The target is the B5 domain of the phenylalanine--tRNA ligase beta subunit from Schizosaccharomyces pombe.

Target sequence: LNPTCFKADIDYLNEACGLSLPEDEICHLLTRMMLTAKPNPNDSKTLLVYVPPLRADILHQCDIMEDLGIAYGYDNLKH

Starting nanobody, numbered sequentially: QVQLVESGGGLVQAGGSLRLSCAASGSTVSNANNGWYRQAPGKQRELVATINRRGNLYYADSVKGRFTISRDNAKNTVYLQMNSLKPEDTAVYYCRHRRRIGLGLESYWGQGTQVTVSS

Predicted starting complex, target first:
């Protein structure tokens, strides 16, 4: 089964979550949620996010934004 | 027992306006990511607009400047004001409510309300 690839706008992800994370930290956090995220070579403002088939709840970048918020909040609870 | 009830759909001429309502029970709209999706016959369901728990707004490019999402926390209701309607806006409109439960998310959908825009 192949993952579905979504584009996610970095400024949207940060603004909607109330964050100011650099691209590499966003990619790291999303990947920890099993949403493999990489820079988009064709557009520096977006990420390519690979969503496994089991995540049927991911329909749009707004759902990716929710996962980013969860991943960020989880890391902050560890401190 | 989260329930979402959409209303406000109907038939309208191109250029007209409608306001959709999504009344929620069993969950609070201010603590969730709420959105409107639509599905036209033979097409995939697509995002129209969202308002998240921080109040951040997102709009699909096809509706920017014409549609406005909002919420009324006292009535626990999310709205979609649709202006300058076009025939291509014809679809069943669904509200979606995503709330955090522990370290996860739960998603709920309403039953849908038909919007038909005639030329």
């Amino acid at each position: 089964l192949n993952p579905t690839c979504f584009k996610a706008d970095i400024d949207y992800l940060n603004e909607a979550c109330g964050l100011s994370l650099p691209e590499d930290e966003i990619c790291h956090l999303l990947t920890r949620m099993m949403l493999t995220a990489k820079p988009n070579p064709n557009d520096s403002k977006t990420l390519l996010v690979y969503v496994p088939p089991l995540r049927a709840d991911i329909l749009h970048q707004c759902d990716i934004m929710e996962d980013l918020g969860i991943a960020y909040g989880y890391d902050n609870l560890k401190h | 027992q989260v329930q979402l009830v959409e209303s406000g759909g109907g038939l309208v001429q191109a250029g007209g306006s409608l306001r959709l309502s999504c009344a929620a029970s069993g969950s609070t709209v201010s603590n969730a990511n709420n959105g409107w999706y639509r599905q036209a016959p033979g097409k995939q369901r697509e995002l129209v607009a969202t308002i998240n728990r921080r109040g951040n707004l997102y709009y699909a490019d096809s509706v920017k400047g014409r549609f406005t999402i909002s919420r009324d926390n006292a009535k626990n209701t999310v709205y979609l004001q649709m202006n300058s309607l076009k025939p291509e806006d014809t679809a069943v409109y669904y509200c979606r409510h995503r709330r955090r439960i522990g370290l996860g998310l739960e998603s709920y959908w309403g039953q849908g309300t038909q919007v038909t825009v005639s030329s």

All structures and binding effects here are computed, and only experiments could confirm them.

## Variant 1

What happens when the nanobody's CDR3 takes the changes L103F and S107Q?

Prediction: Binding weakens, so the starting design remains the parent sequence. F103 lies against target Y74, as leucine does, and Q107 reaches target D57, which serine only grazes. These contacts do not explain the loss.

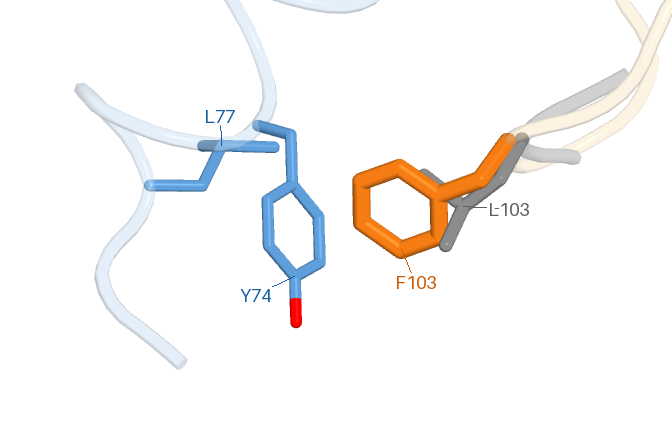
L103F beside target Y74 and L77, with the old side chain gray, the new one orange and target residues blue. Throughout, dashed lines are the polar contacts of just the one model drawn; the text counts only contacts that most of the models share.

## Variant 2

What about Y58I in CDR2 with L105I in CDR3?

Prediction: Binding is essentially unchanged, and the parent sequence stays. I58 keeps tyrosine's contacts with target Y12 and H60, trading a hydrogen bond to Q61 for packing against C62. I105, like leucine, meets target E66 and I70.

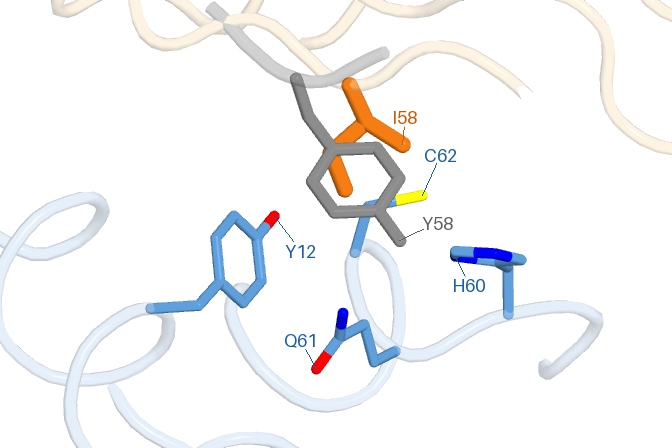
Y58I with target Y12, H60, Q61 and C62.

## Variant 3

How does N56Y in CDR2 fare alongside L103F?

Prediction: The pair strengthens binding and becomes the parent sequence. N56 touches only target A16, whereas tyrosine also covers Y12 and E15 and hydrogen-bonds to E15. F103 still meets target Y74. The broader contact at 56 plausibly helps, though neither change is tested alone.

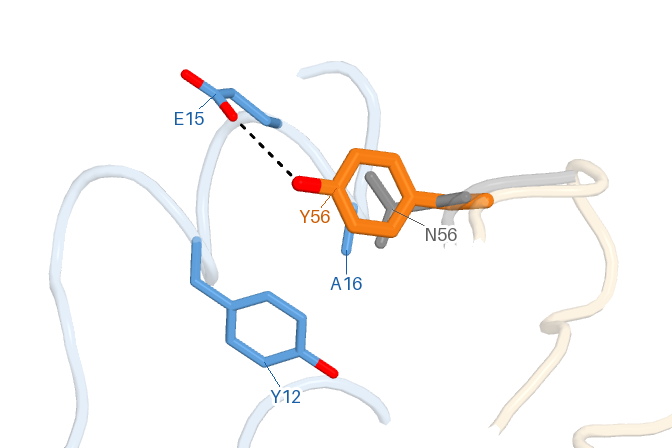
N56Y with target Y12, E15 and A16.

## Variant 4

What follows from Y56E together with R100K in CDR3?

Prediction: Binding weakens sharply, and both are dropped. E56 retains only target A16 and brings negative charge toward an acidic neighborhood. R100 forms a salt bridge with target E66 and rests on I70, but lysine makes no lasting contact. Either loss could matter.

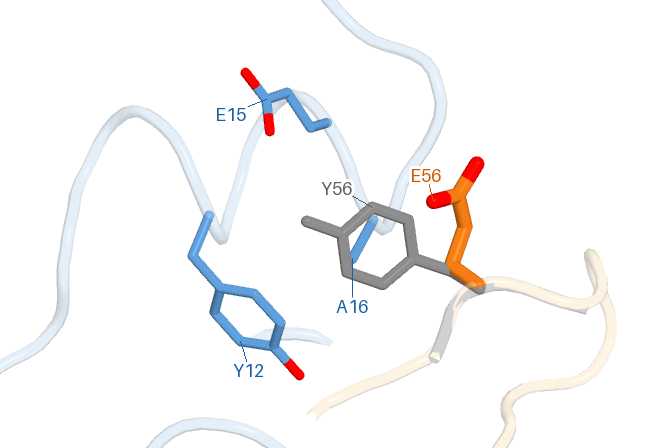
Y56E with target Y12, E15 and A16.

## Variant 5

Suppose CDR3 takes R96S and S107G?

Prediction: Binding is much weaker, so the parent sequence stands. R96 pairs with target D63, hydrogen-bonds to the D57 backbone and leans on L59, while S107 contributes little contact. The variant has no reliable modelled pose, so blaming the missing arginine is an inference.

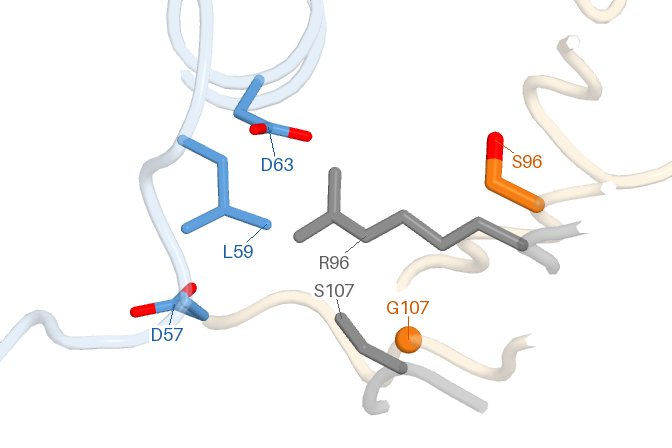
R96S and S107G with target D57, L59 and D63.

## Variant 6

What do R96H and R100K do together?

Prediction: They greatly weaken binding and are discarded. Histidine, shorter and mostly neutral, only brushes target D63, giving up R96's salt bridge and hydrogen bond. K100 keeps target I70 but pairs with D75 instead of E66, which apparently does not compensate.

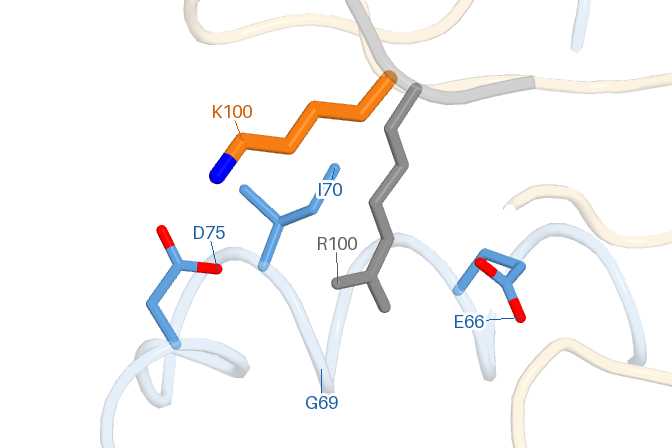
R100K with target E66, G69, I70 and D75.

## Variant 7

What does L105F do alone?

Prediction: It weakens binding, and leucine stays. Phenylalanine adds target E66 to the existing I70 contact, but binder Y37, L47 and R98 lose their packing against target L59, C62 and D57, respectively. The bulky ring may shift how the nanobody sits.

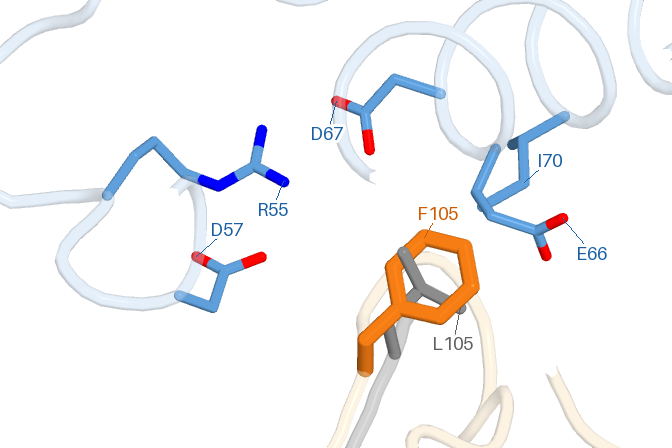
L105F with target R55, D57, E66, D67 and I70.

## Variant 8

How does CDR3 respond to R98H with L105D?

Prediction: Binding falls steeply, and neither is kept. H98 offers only hydrogen bonds where arginine has salt bridges to target D57 and D63. D105 leaves target I70 and pairs with R55, but sits near acidic D57 and D67. Both changes probably worsen the charge match.

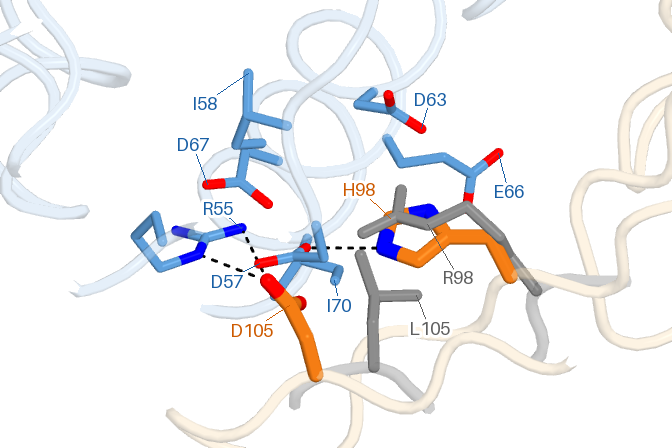
R98H and L105D with target R55, D57, D63, D67 and I70.

## Variant 9

What happens with Y56L and S107N?

Prediction: This pair weakens binding greatly and is set aside. Leucine still covers target Y12, E15 and A16 but cannot hydrogen-bond to E15, and binder Y58 loses its bond to target Q61. N107, like serine, hardly reaches target D57. Leucine may fit less well than a flat ring.

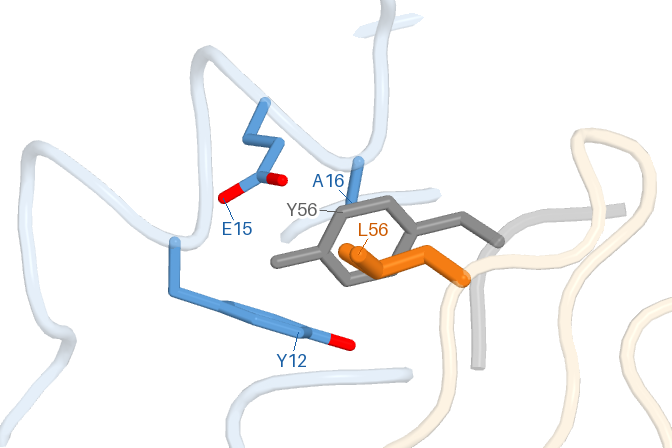
Y56L with target Y12, E15 and A16.

## Variant 10

And R100M with S107Y?

Prediction: Binding is far weaker, leaving the parent sequence in place. Methionine keeps target I70 and adds Y74 but forfeits the E66 salt bridge, while Y107 settles against target D57. The extra packing seems a poor exchange for charge, though the tyrosine could also be responsible.

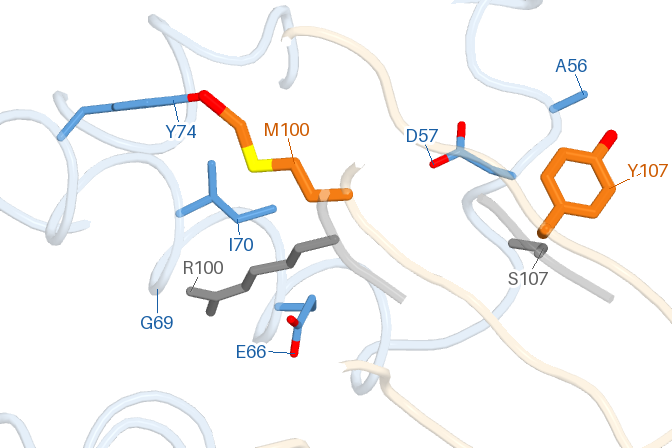
R100M and S107Y with target D57, E66, I70 and Y74.

## Variant 11

What comes of R98E with F103L?

Prediction: Binding drops heavily, and both are rejected. E98 replaces two salt bridges with a negative charge beside target D57, D63 and E66, making repulsion a likely cause. L103 also slips off target Y74, only skimming M33 and I70.

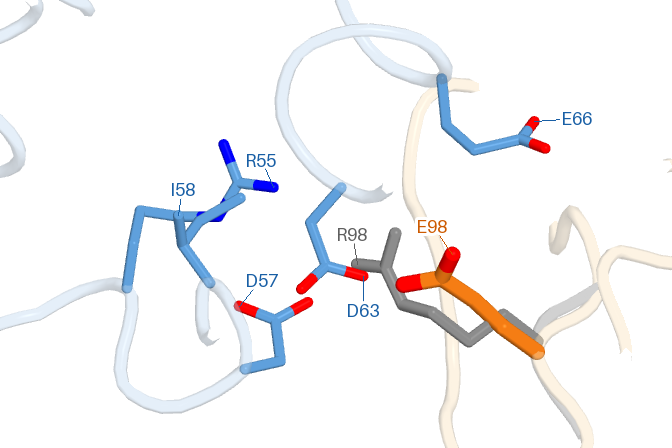
R98E with target R55, D57, D63 and E66.

## Variant 12

How do Y56N and R98F fare?

Prediction: They weaken binding severely and are not retained. Asparagine lacks the ring that covers target Y12 and E15, and phenylalanine cannot form salt bridges with target D57 and D63. The modelled pose is too uncertain to show the new contacts.

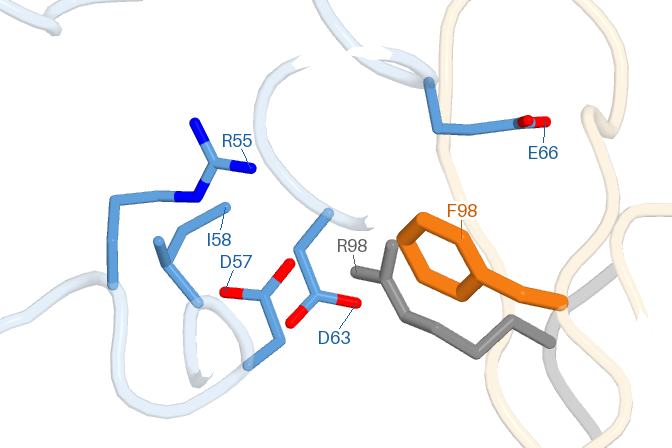
R98F with target R55, D57, D63 and E66.

## Variant 13

What does N33L do in CDR1?

Prediction: This single change strengthens binding and joins the parent sequence. Leucine keeps asparagine's contact with target E66 and adds C62, which binder L47 stops touching. A nonpolar side chain probably suits this cysteine on the target's helix better than an amide does.

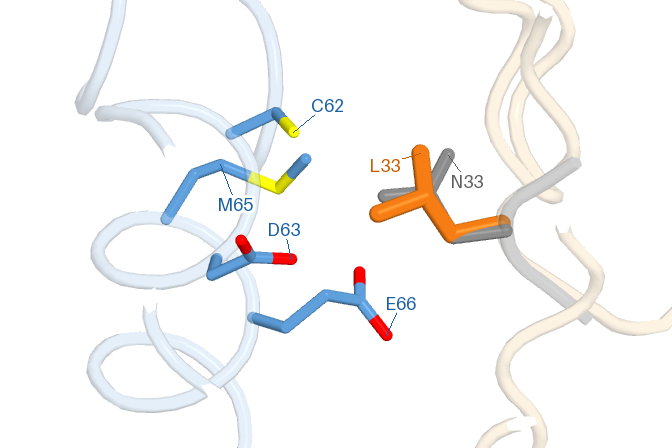
N33L with target C62, D63, M65 and E66.

## Variant 14

What about N31T in CDR1 with L105S?

Prediction: Binding strengthens, and both enter the parent sequence. Neither residue at 31 steadily contacts the target. S105 only grazes target D57 and I70, where leucine packs against I70, and binder R98 swaps its D57 salt bridge for one with D67. Serine may relieve crowding, but the contacts leave the cause unclear.

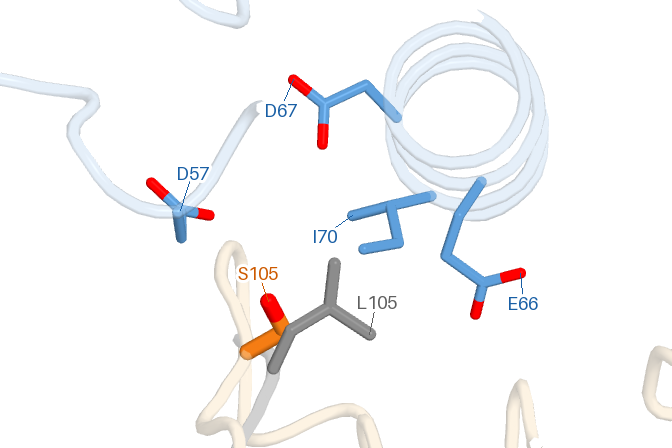
L105S with target D57, E66, D67 and I70.

## Variant 15

How does CDR2 take N52V and Y58R?

Prediction: Binding weakens markedly, so the parent sequence holds. Valine touches target A16 and M65 but cannot make asparagine's hydrogen bond to the A16 backbone, and binder R54 loses its own bond there. R58 keeps target Y12 while losing H60 and Q61. Either change may be costly.

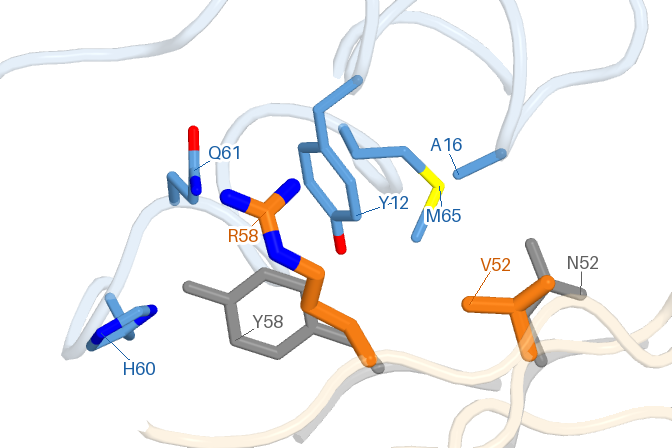
Y58R and N52V with target Y12, A16, H60, Q61 and M65.

## Variant 16

What results from L33H with R96Q?

Prediction: Binding is much weaker, and neither carries forward. H33 preserves leucine's contacts with target C62 and E66. Neutral Q96 scarcely reaches target D63 and loses D57 and L59, making it the likelier culprit.

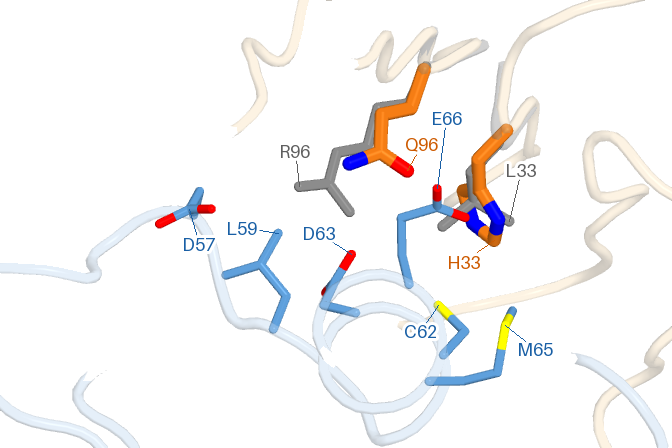
L33H and R96Q with target D57, L59, C62, D63 and E66.

## Variant 17

What does Y56H do by itself?

Prediction: Binding stays about level, and tyrosine is retained. Histidine still covers target Y12 and A16 but loses E15, including the hydrogen bond. That bond therefore seems dispensable when a flat ring remains.

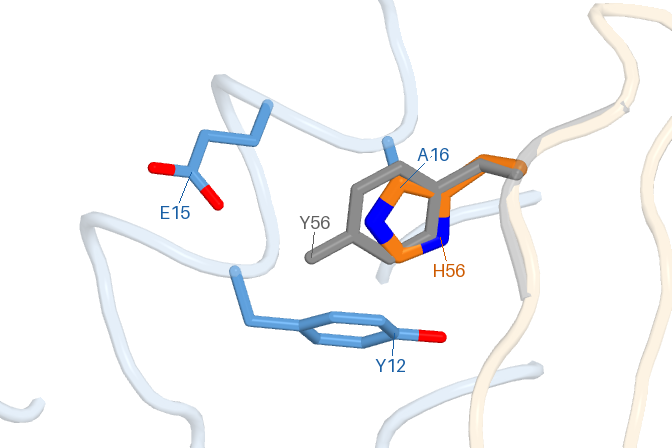
Y56H with target Y12, E15 and A16.

## Variant 18

What happens with R98K and R100G?

Prediction: The pair weakens binding and is dropped. K98 keeps the target D63 salt bridge and pairs with D57 instead of D67. Glycine loses the bridge to target E66 and most contact with I70, while binder F103 leaves target Y74. A new bridge from binder R53 to E66 apparently cannot make up the difference.

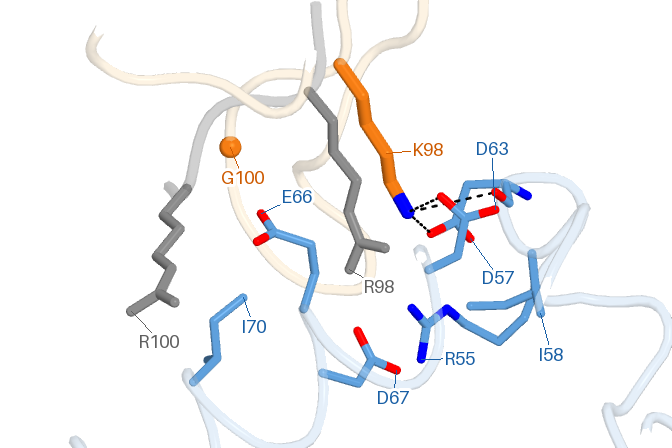
R98K and R100G with target D57, D63, E66, D67 and I70.

## What the predictions favor

The best design is variant 14, carrying N31T, N33L, N56Y, F in place of leucine at 103, and L105S. It is predicted to bind much more strongly than the start, with a confidently modelled interface.

Final sequence: QVQLVESGGGLVQAGGSLRLSCAASGSTVSTALNGWYRQAPGKQRELVATINRRGYLYYADSVKGRFTISRDNAKNTVYLQMNSLKPEDTAVYYCRHRRRIGFGSESYWGQGTQVTVSS

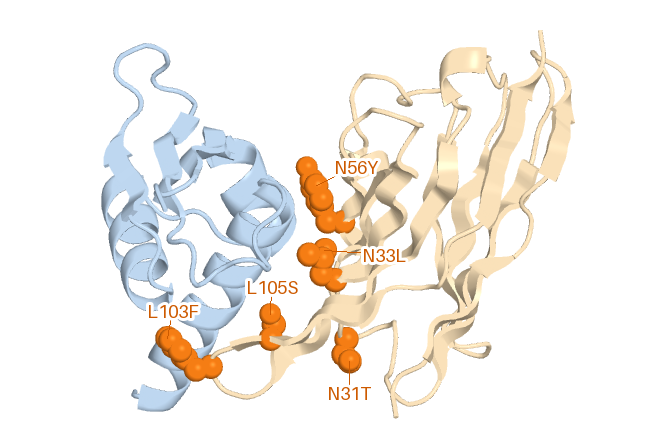
The final complex, with the target pale blue, the binder pale orange and side chains that differ from the start as orange spheres.

The predictions favor long, positive side chains against the target's acidic helix: binder R96 at D63, R98 at D63 and D67, and R100 at E66. Every variant replacing one of these arginines is predicted to weaken binding, although each also carries a second change.

Around them, the models favor leucine at binder position 33 against target C62, and an aromatic ring at 56 over target Y12 and A16. Binder N52 and R54 hydrogen-bond to the target backbone at A16, Y58 meets Y12, H60 and Q61, F103 rests on Y74, and framework Y37 and W109 cover L59.

The predictions argue against acidic residues at binder positions 56, 98 and 105, and against phenylalanine at 105, where small, neutral serine is accommodated. No variant replacing serine at 107 improves predicted binding, even when it adds contact there.